Side-chain swaps in a nanobody modelled against a DUF2384 domain-containing protein

The target was a DUF2384 domain-containing protein from an Acidiferrobacteraceae bacterium.

Target sequence: MHYISVESCRSPEQLTRAVLQVSEMLGMYRAELARVLGLQCGDIGTLLNDKQYLKPDTEAWQQARSFIDFYQILYKRMDGKEPEICHWLRSDNADLKGVPLLLMVDDGQLPRVRQYLLKQTRSSQ

Starting nanobody, numbered sequentially along the chain: QVQLVESGGGLVQAGGSLRLSCAASERLDSDYVMGWFRQAPGKEREFVAAISWSDGSTDYADSVKGRFTISRDNNKNTISLQMNSLKPEDTAVYYCAALNVVLLVHRPRWYDHWGQGTQVTVSS

Co-folded model of the target and the binder:
Amino acid sequence: MHYISVESCRSPEQLTRAVLQVSEMLGMYRAELARVLGLQCGDIGTLLNDKQYLKPDTEAWQQARSFIDFYQILYKRMDGKEPEICHWLRSDNADLKGVPLLLMVDDGQLPRVRQYLLKQTRSSQ
Amino acid sequence: QVQLVESGGGLVQAGGSLRLSCAASERLDSDYVMGWFRQAPGKEREFVAAISWSDGSTDYADSVKGRFTISRDNNKNTISLQMNSLKPEDTAVYYCAALNVVLLVHRPRWYDHWGQGTQVTVSS
């Protein structure tokens, strides 16, 4: 089955659906997704009900694209093993000095967590 | 709006075979996944099989793996489900469905388009 990628999410509808599906697979609460995207919890409700889509040239759009890109990196690193992905996100990480999910949700550190995963891929060469 | 029409359902003896077909009313773009779900009386709709329109990759529920084969015909905008070694437990209404942007192919809530359903009954 093919993977979700930023390249396959070209329209507001496609990106919105991708973000919601990734969030569901990762077991994220609406409030957590809202924090990652820089949105309110109520805004997530409107996306879930197909009443609105993410809008290009907004912060939420840029955050959504980064979130999908992060997911692709993590998915590849964990060989698509969903329980290992979810566990990693919620486990204390000594190198990051925190729980990856909470760093992304509470501290806005999605770029830092993403870069950490990329460095780990390079060091395994 | 895309319309999906199933055909090929019916009554069959255990151990027999059936082939279901689903035709889309319009050409679907390459980002679509099409698949089959089924619902037995008193049970929730469950995933059976899916096929990617872009590369033909497939996924199957564990309960049908090795017995059912999903295939596609790009020229006719159709998918088919070859069901072999049928069991009474396979008795259900079978629904064709289609989804754009694919991750959670096993979850019916993400599918945008659904057929009317076709009954498959497997007698013992």

All structures and binding changes were computed rather than measured, and reflect how each variant's predicted interface was rated.

The first mutant carried L104F in CDR3. Binder L104 lay against target Q21, E24 and M25, and its backbone hydrogen-bonded to Q21. Our calculations indicated that the swap disfavored complex formation. No reliable pose emerged, but a rigid ring may have fitted this helical surface less well than leucine. The starting design remained the parent sequence.

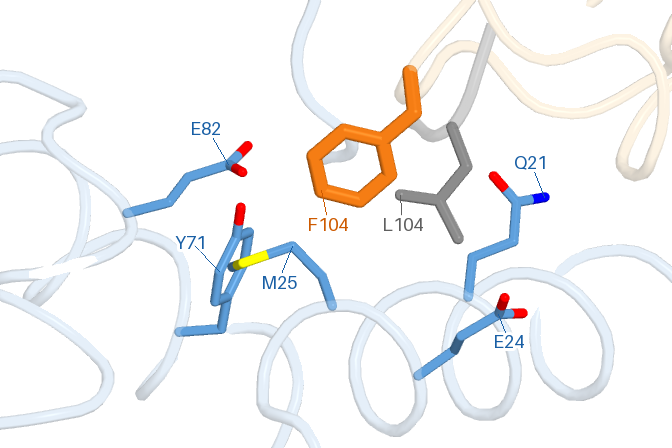
L104F near target Q21, E24 and M25, with the old side chain gray, the new one orange and target residues blue. Only one of the repeated predictions is pictured each time, with dashes for its possible hydrogen bonds; the description keeps to bonds found in a majority of the models.

The next mutant combined L28T in CDR1, S52E in CDR2, and L99F and N100D in CDR3. Binder L28 and L99 had no steady contacts, while S52 grazed target M1 and H2, and N100 grazed Q14. The predicted interaction benefited, and this mutant became the parent sequence. F99 now packed on target E13 and R17, D100 hydrogen-bonded to Q14, E52 only brushed H2, and T28 made no steady contact. The pose shifted: binder D31 bonded to target S8, V105 met H2, R109 traded its E24 salt bridge for the L48 backbone, and W110 lost its bond to E24. Added contact along the target helix may have helped, though no swap could be credited individually.

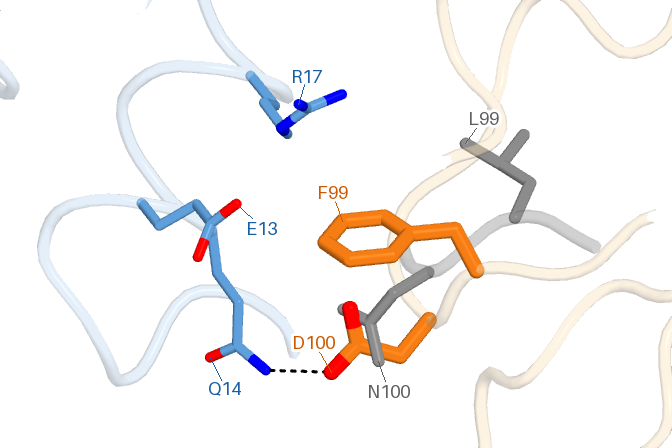
N100D and L99F beside target E13, Q14 and R17.

V101P altered a CDR3 valine that packed on target Q14 and A18 and made a backbone hydrogen bond to Q21. It left the modelled hold on the target much looser than that of the parent sequence, with no dependable pose. Proline lacks an amide hydrogen and restricts the backbone, so it probably disturbed the loop's fit against the helix.

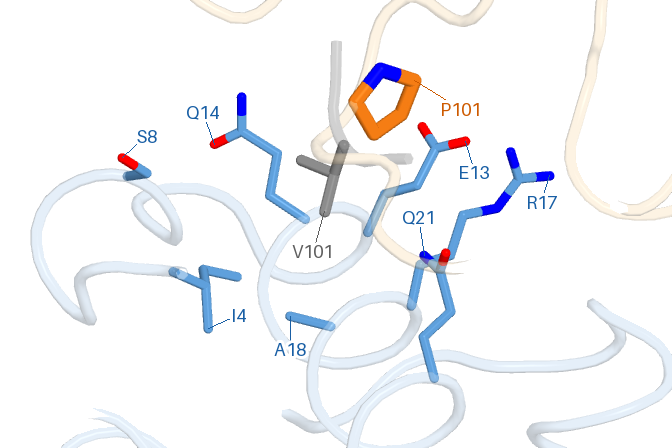
V101P with target Q14, A18, Q21 and their neighbors.

D31Y, V101Q, L103N and W110L were then tested together. Binder D31 bonded to target S8, V101 sat on Q14 and A18, L103 contacted H2, I4, Q21 and M25, and W110 covered R17, L20 and Q21. We read the prediction as a large loss for binding. The complex could not be placed with confidence. Three hydrophobic contact residues had become polar or smaller, a plausible cause that could not be separated from D31Y.

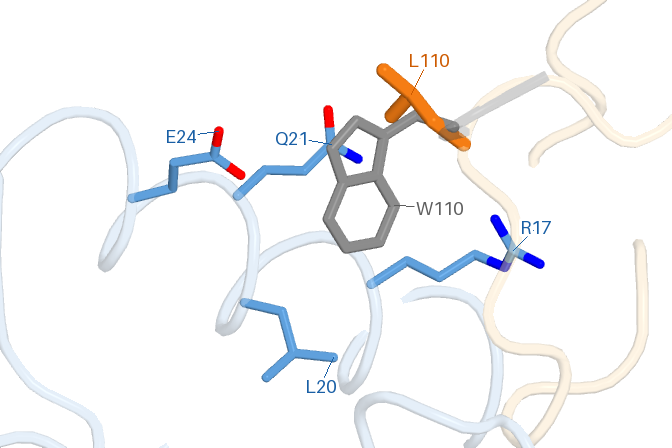
W110L, laid onto the parent pose, near target R17, L20 and Q21.

Another mutant paired F99I with R109K. Binder F99 rested on target E13 and R17, and R109 bonded to the L48 backbone. Judged against the parent sequence, the pair conferred greatly diminished predicted binding and gave no trustworthy pose. Isoleucine lacks a flat aromatic face, and lysine keeps arginine's charge but offers fewer hydrogen-bonding options. Either difference could have mattered.

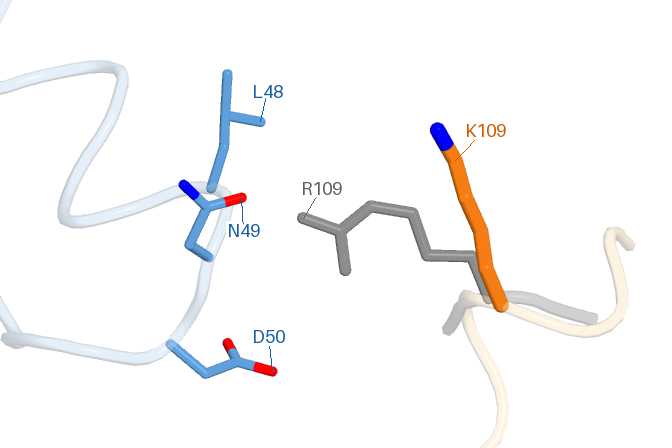
R109K, laid onto the parent pose, near target L48, N49 and D50.

L103Y, V105N, R109S and W110Q all fell in CDR3. The original residues included L103 against target I4 and M25, V105 on H2, R109 at the L48 backbone and W110 on R17, L20 and Q21. It seemed that these swaps left predicted affinity far lower. No pose was well defined. The loop had lost much nonpolar surface and the reach of an arginine, which may together have weakened its fit.

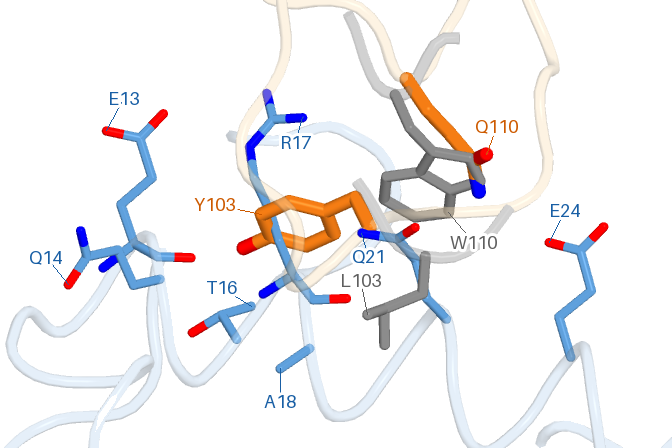
L103Y and W110Q, laid onto the parent pose, with target R17, A18, Q21 and nearby residues.

V101T placed a hydroxyl in the binder side chain that lay on target Q14 and A18. Our calculations indicated that it strongly disfavored complex formation, and the pose became uncertain. Threonine is almost the same shape as valine, so the result suggested that this spot needed a nonpolar group. A covered hydroxyl is costly unless it finds a hydrogen-bonding partner.

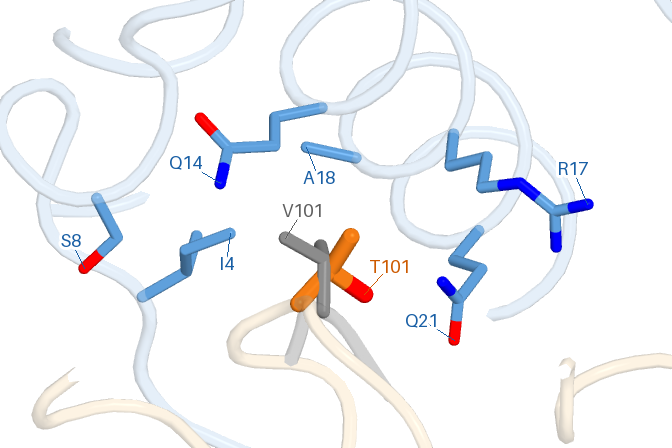
V101T, laid onto the parent pose, near target Q14, A18 and Q21.

E52I, F99L, V101I and R109I formed the next set. Binder E52 skimmed target H2, F99 contacted E13 and R17, V101 contacted Q14 and A18, and R109 reached L48. The computed interaction suffered severely, leaving no reliable pose. Hydrophobic replacements were evidently not enough: the lost ring, the lost arginine or the extra bulk at 101 could each have contributed.

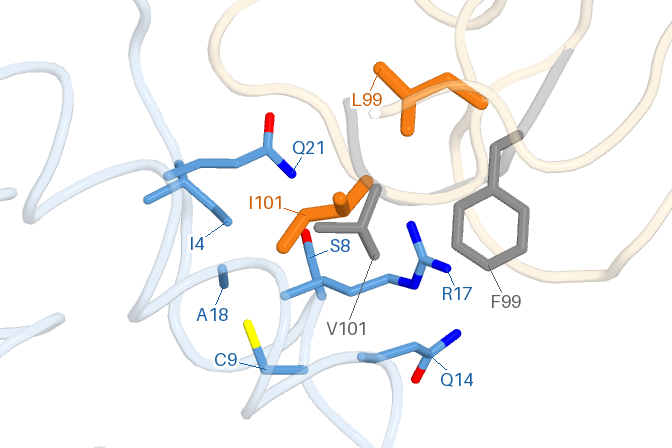
V101I and F99L, laid onto the parent pose, near target Q14, R17, A18 and Q21.

D112N changed a CDR3 aspartate that formed a salt bridge with target R17 but also lay close to the negatively charged E13. The swap left the modelled hold tighter, and the mutant became the parent sequence. N112 hydrogen-bonded to both E13 and R17, while binder V101 gained contact with target I4 and L103 with Y71. A neutral amide can donate to a carboxylate and accept from an arginine, so relief of the repulsion probably outweighed the lost salt bridge.

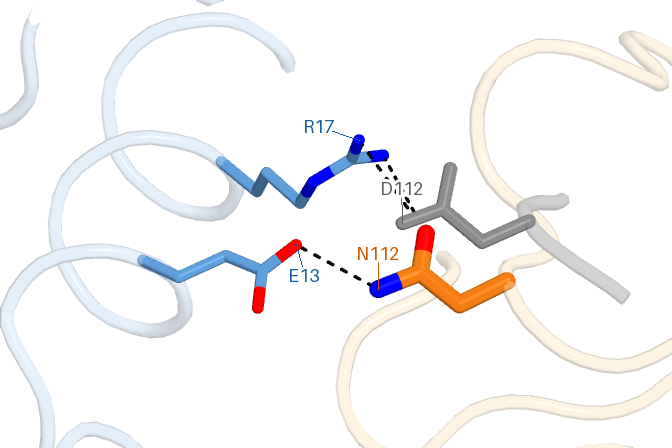
D112N beside target E13 and R17.

L103D and N112E were introduced together. Binder L103 packed on target I4, Q21, M25 and Y71, and N112 bridged E13 and R17. We took the computed result as a major loss for binding. No credible pose was found. One carboxylate had entered a largely nonpolar patch and the other had restored negative charge near E13, and both were likely liabilities.

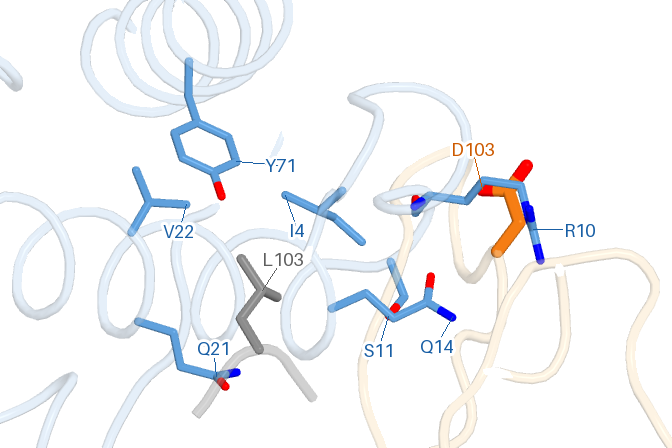
L103D, laid onto the parent pose, near target I4, Q21, V22 and Y71.

The following mutant carried V102K and N112A. Binder V102 made only slight contact with target Q21, whereas N112 bonded to E13 and R17. Relative to the parent sequence, the swaps conferred much weaker predicted binding, without a settled pose. Alanine could not make the amide's hydrogen bonds, although a long, charged lysine between binder V101 and L103 might equally have been responsible.

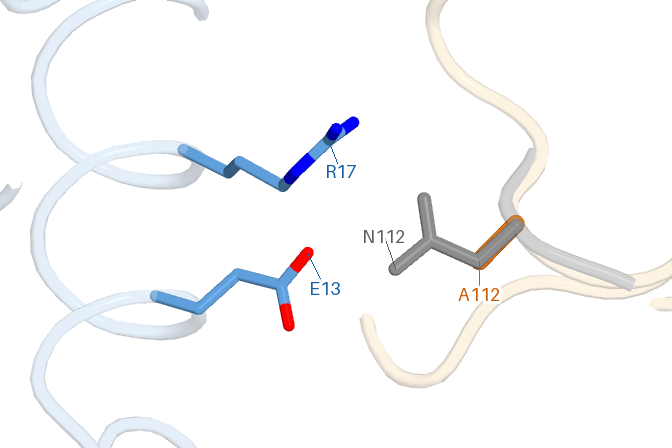
N112A, laid onto the parent pose, near target E13 and R17.

E52S and D100T replaced two acidic binder residues, which at this stage hydrogen-bonded to target H2 and Q14, respectively. Predicted affinity appeared higher, and this mutant became the parent sequence. S52, the starting residue, made no steady contact. T100 and W110 gained backbone hydrogen bonds to target R17, and V101 packed on it. Binder R109 lost its backbone bond to R17, and the V101 contact with I4 and L103 contact with Y71 disappeared. Closer engagement of R17 may explain the gain, but neither swap was tested alone.

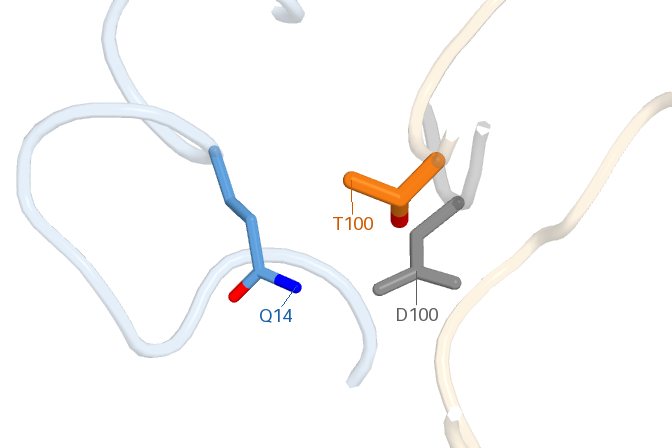
D100T beside target Q14.

T100G, V101I, L103Y and L104I altered the middle of CDR3. The T100 backbone bonded to target R17, V101 packed on Q14, R17 and A18, L103 on H2, I4, Q21 and M25, and L104 on Q21, E24 and M25. Our calculations indicated that the set strongly disfavored complex formation. G100 made no steady contact, I101 lost the backbone bond to R17 and exchanged A18 for E13, and Y103 exchanged M25 for A18. I104 kept leucine's contacts. Binder F99 left E13, while N112 bonded to R17. A flexible glycine and bulkier neighbors may have unseated the loop.

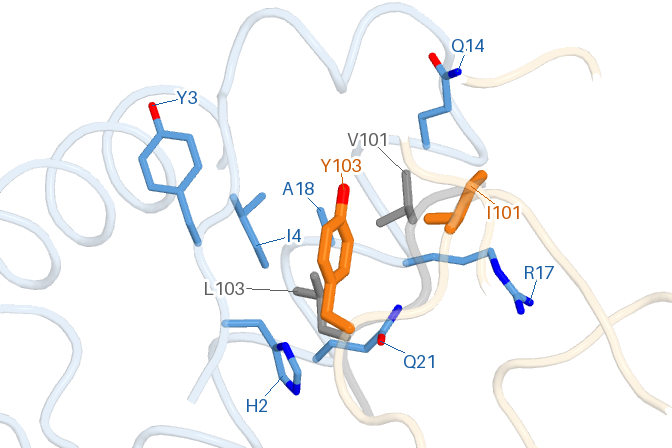
L103Y and V101I among target H2, I4, Q14, R17, A18 and Q21.

T100D and L104V revisited the binder residues at target R17 and at Q21, E24 and M25, respectively. The predicted interaction suffered. D100 bonded to Q14 instead of R17, and V104 retained leucine's partners. Binder R107 added packing on target E24, and R109 and N112 gained bonds to R17, so the contacts did not readily explain the decline. The result was consistent with a preference for T100, L104 or both.

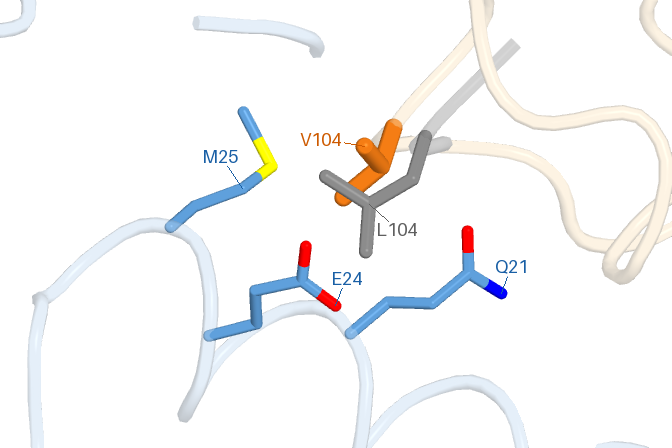
L104V against target Q21, E24 and M25.

Another mutant combined D31N, F99Y, L104T and R107M. Binder D31 touched target I4 and S8, F99 lay on E13 and R17, L104 lay on Q21, E24 and M25, and R107 formed a salt bridge with E24. The swaps left the computed hold far looser, and the pose was unresolved. Methionine could not sustain the salt bridge and threonine offered less nonpolar surface, but the individual effects remained unknown.

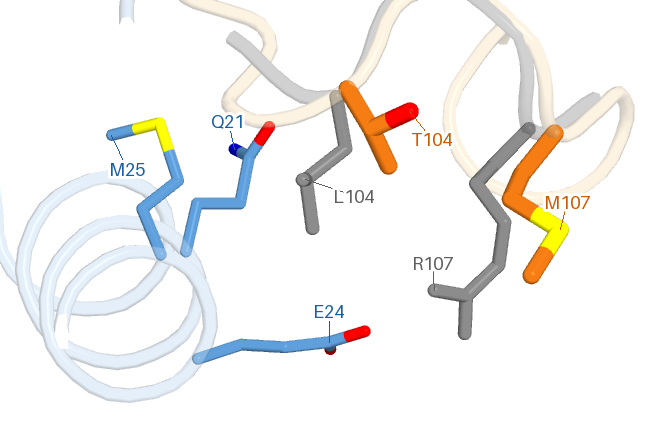
L104T and R107M, laid onto the parent pose, near target Q21, E24 and M25.

L104P was tested alone, at the binder residue whose backbone bonded to target Q21 and whose side chain lay by E24 and M25. We regarded the prediction as a large loss for binding. No convincing pose remained. Proline probably disrupted the backbone bond while also removing leucine's reach.

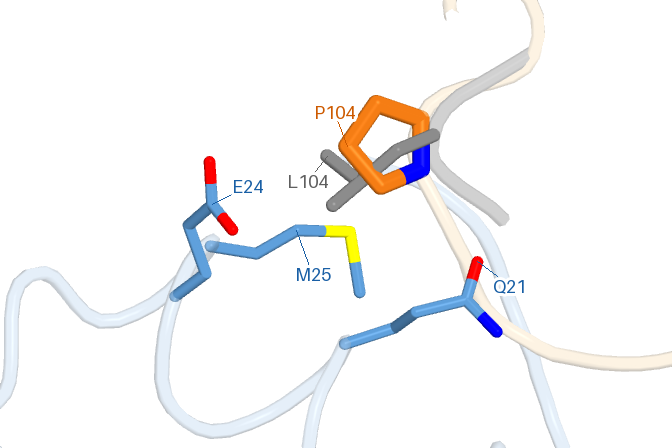
L104P, laid onto the parent pose, near target Q21, E24 and M25.

F99L, L103V, R107K and Y111F each preserved broad side-chain character. Binder F99 contacted target E13 and R17, L103 contacted H2, I4, Q21 and M25, R107 paired with E24, and Y111 brushed R17. Against the parent sequence, the set conferred sharply diminished predicted binding, with no secure pose. Every replacement was smaller, so modest losses of contact may have accumulated.

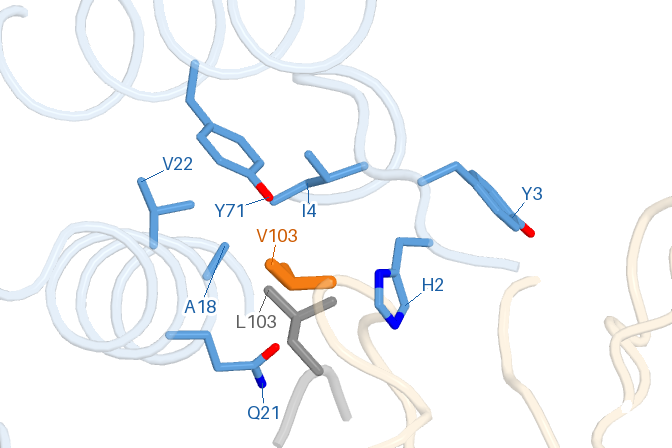
L103V near target H2, I4, Q21 and Y71.

M34V, F99Q, T100N and N112D were also combined. Binder M34 in CDR1 had no steady contact, F99 packed on target E13 and R17, T100 bonded to R17, and N112 now only grazed E13 and R17. Predicted affinity appeared much lower, and no pose could be assigned reliably. N112D reversed a swap that had helped on its own and probably renewed repulsion with E13, though the other swaps may have shared the cost.

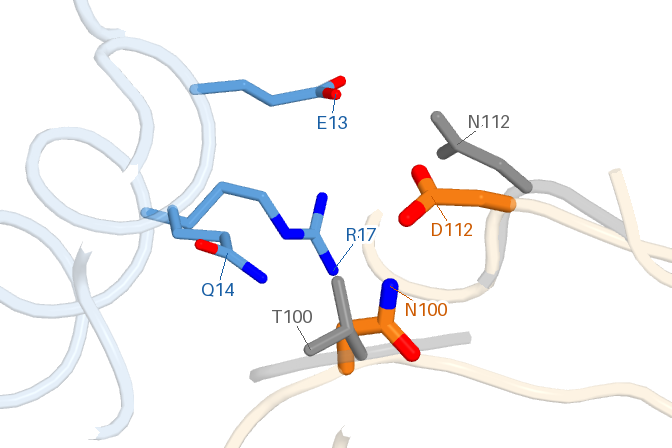
N112D and T100N, laid onto the parent pose, near target E13, Q14 and R17.

The best design was the parent sequence established by E52S and D100T. It differed from the start by L28T, L99F, N100T and D112N, had a confidently modelled interface and was predicted to bind far better.

Final sequence: QVQLVESGGGLVQAGGSLRLSCAASERTDSDYVMGWFRQAPGKEREFVAAISWSDGSTDYADSVKGRFTISRDNNKNTISLQMNSLKPEDTAVYYCAAFTVVLLVHRPRWYNHWGQGTQVTVSS

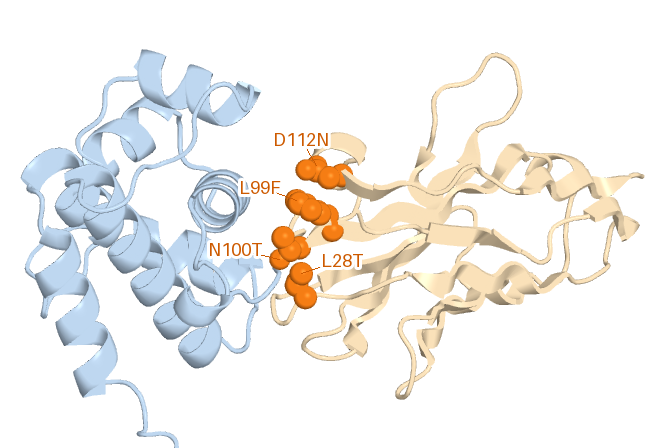
The final complex, with the target pale blue, the binder pale orange and side chains that differ from the start as orange spheres.

Overall, the predictions favored a CDR3 laid along the target helix from E13 to M25, with backbone hydrogen bonds from binder T100, V101 and W110 to R17, and from V101, L103 and L104 to Q21. Single swaps gave the firmest support to a small nonpolar valine at 101, leucine at 104 and a neutral amide at 112 near target E13 and R17. Combined swaps suggested keeping an aromatic F99 over E13 and R17, L103 against I4 and M25, and W110 across R17, L20 and Q21. Arginines at binder 107 and 109 suited the acidic target residues E24 and D50, with R109 also reaching the L48 backbone. The predictions disfavored proline at 101 or 104, a hydroxyl at 101, phenylalanine at 104 and negative charge at 112, and, less certainly, smaller or polar replacements for the loop's other hydrophobic contacts.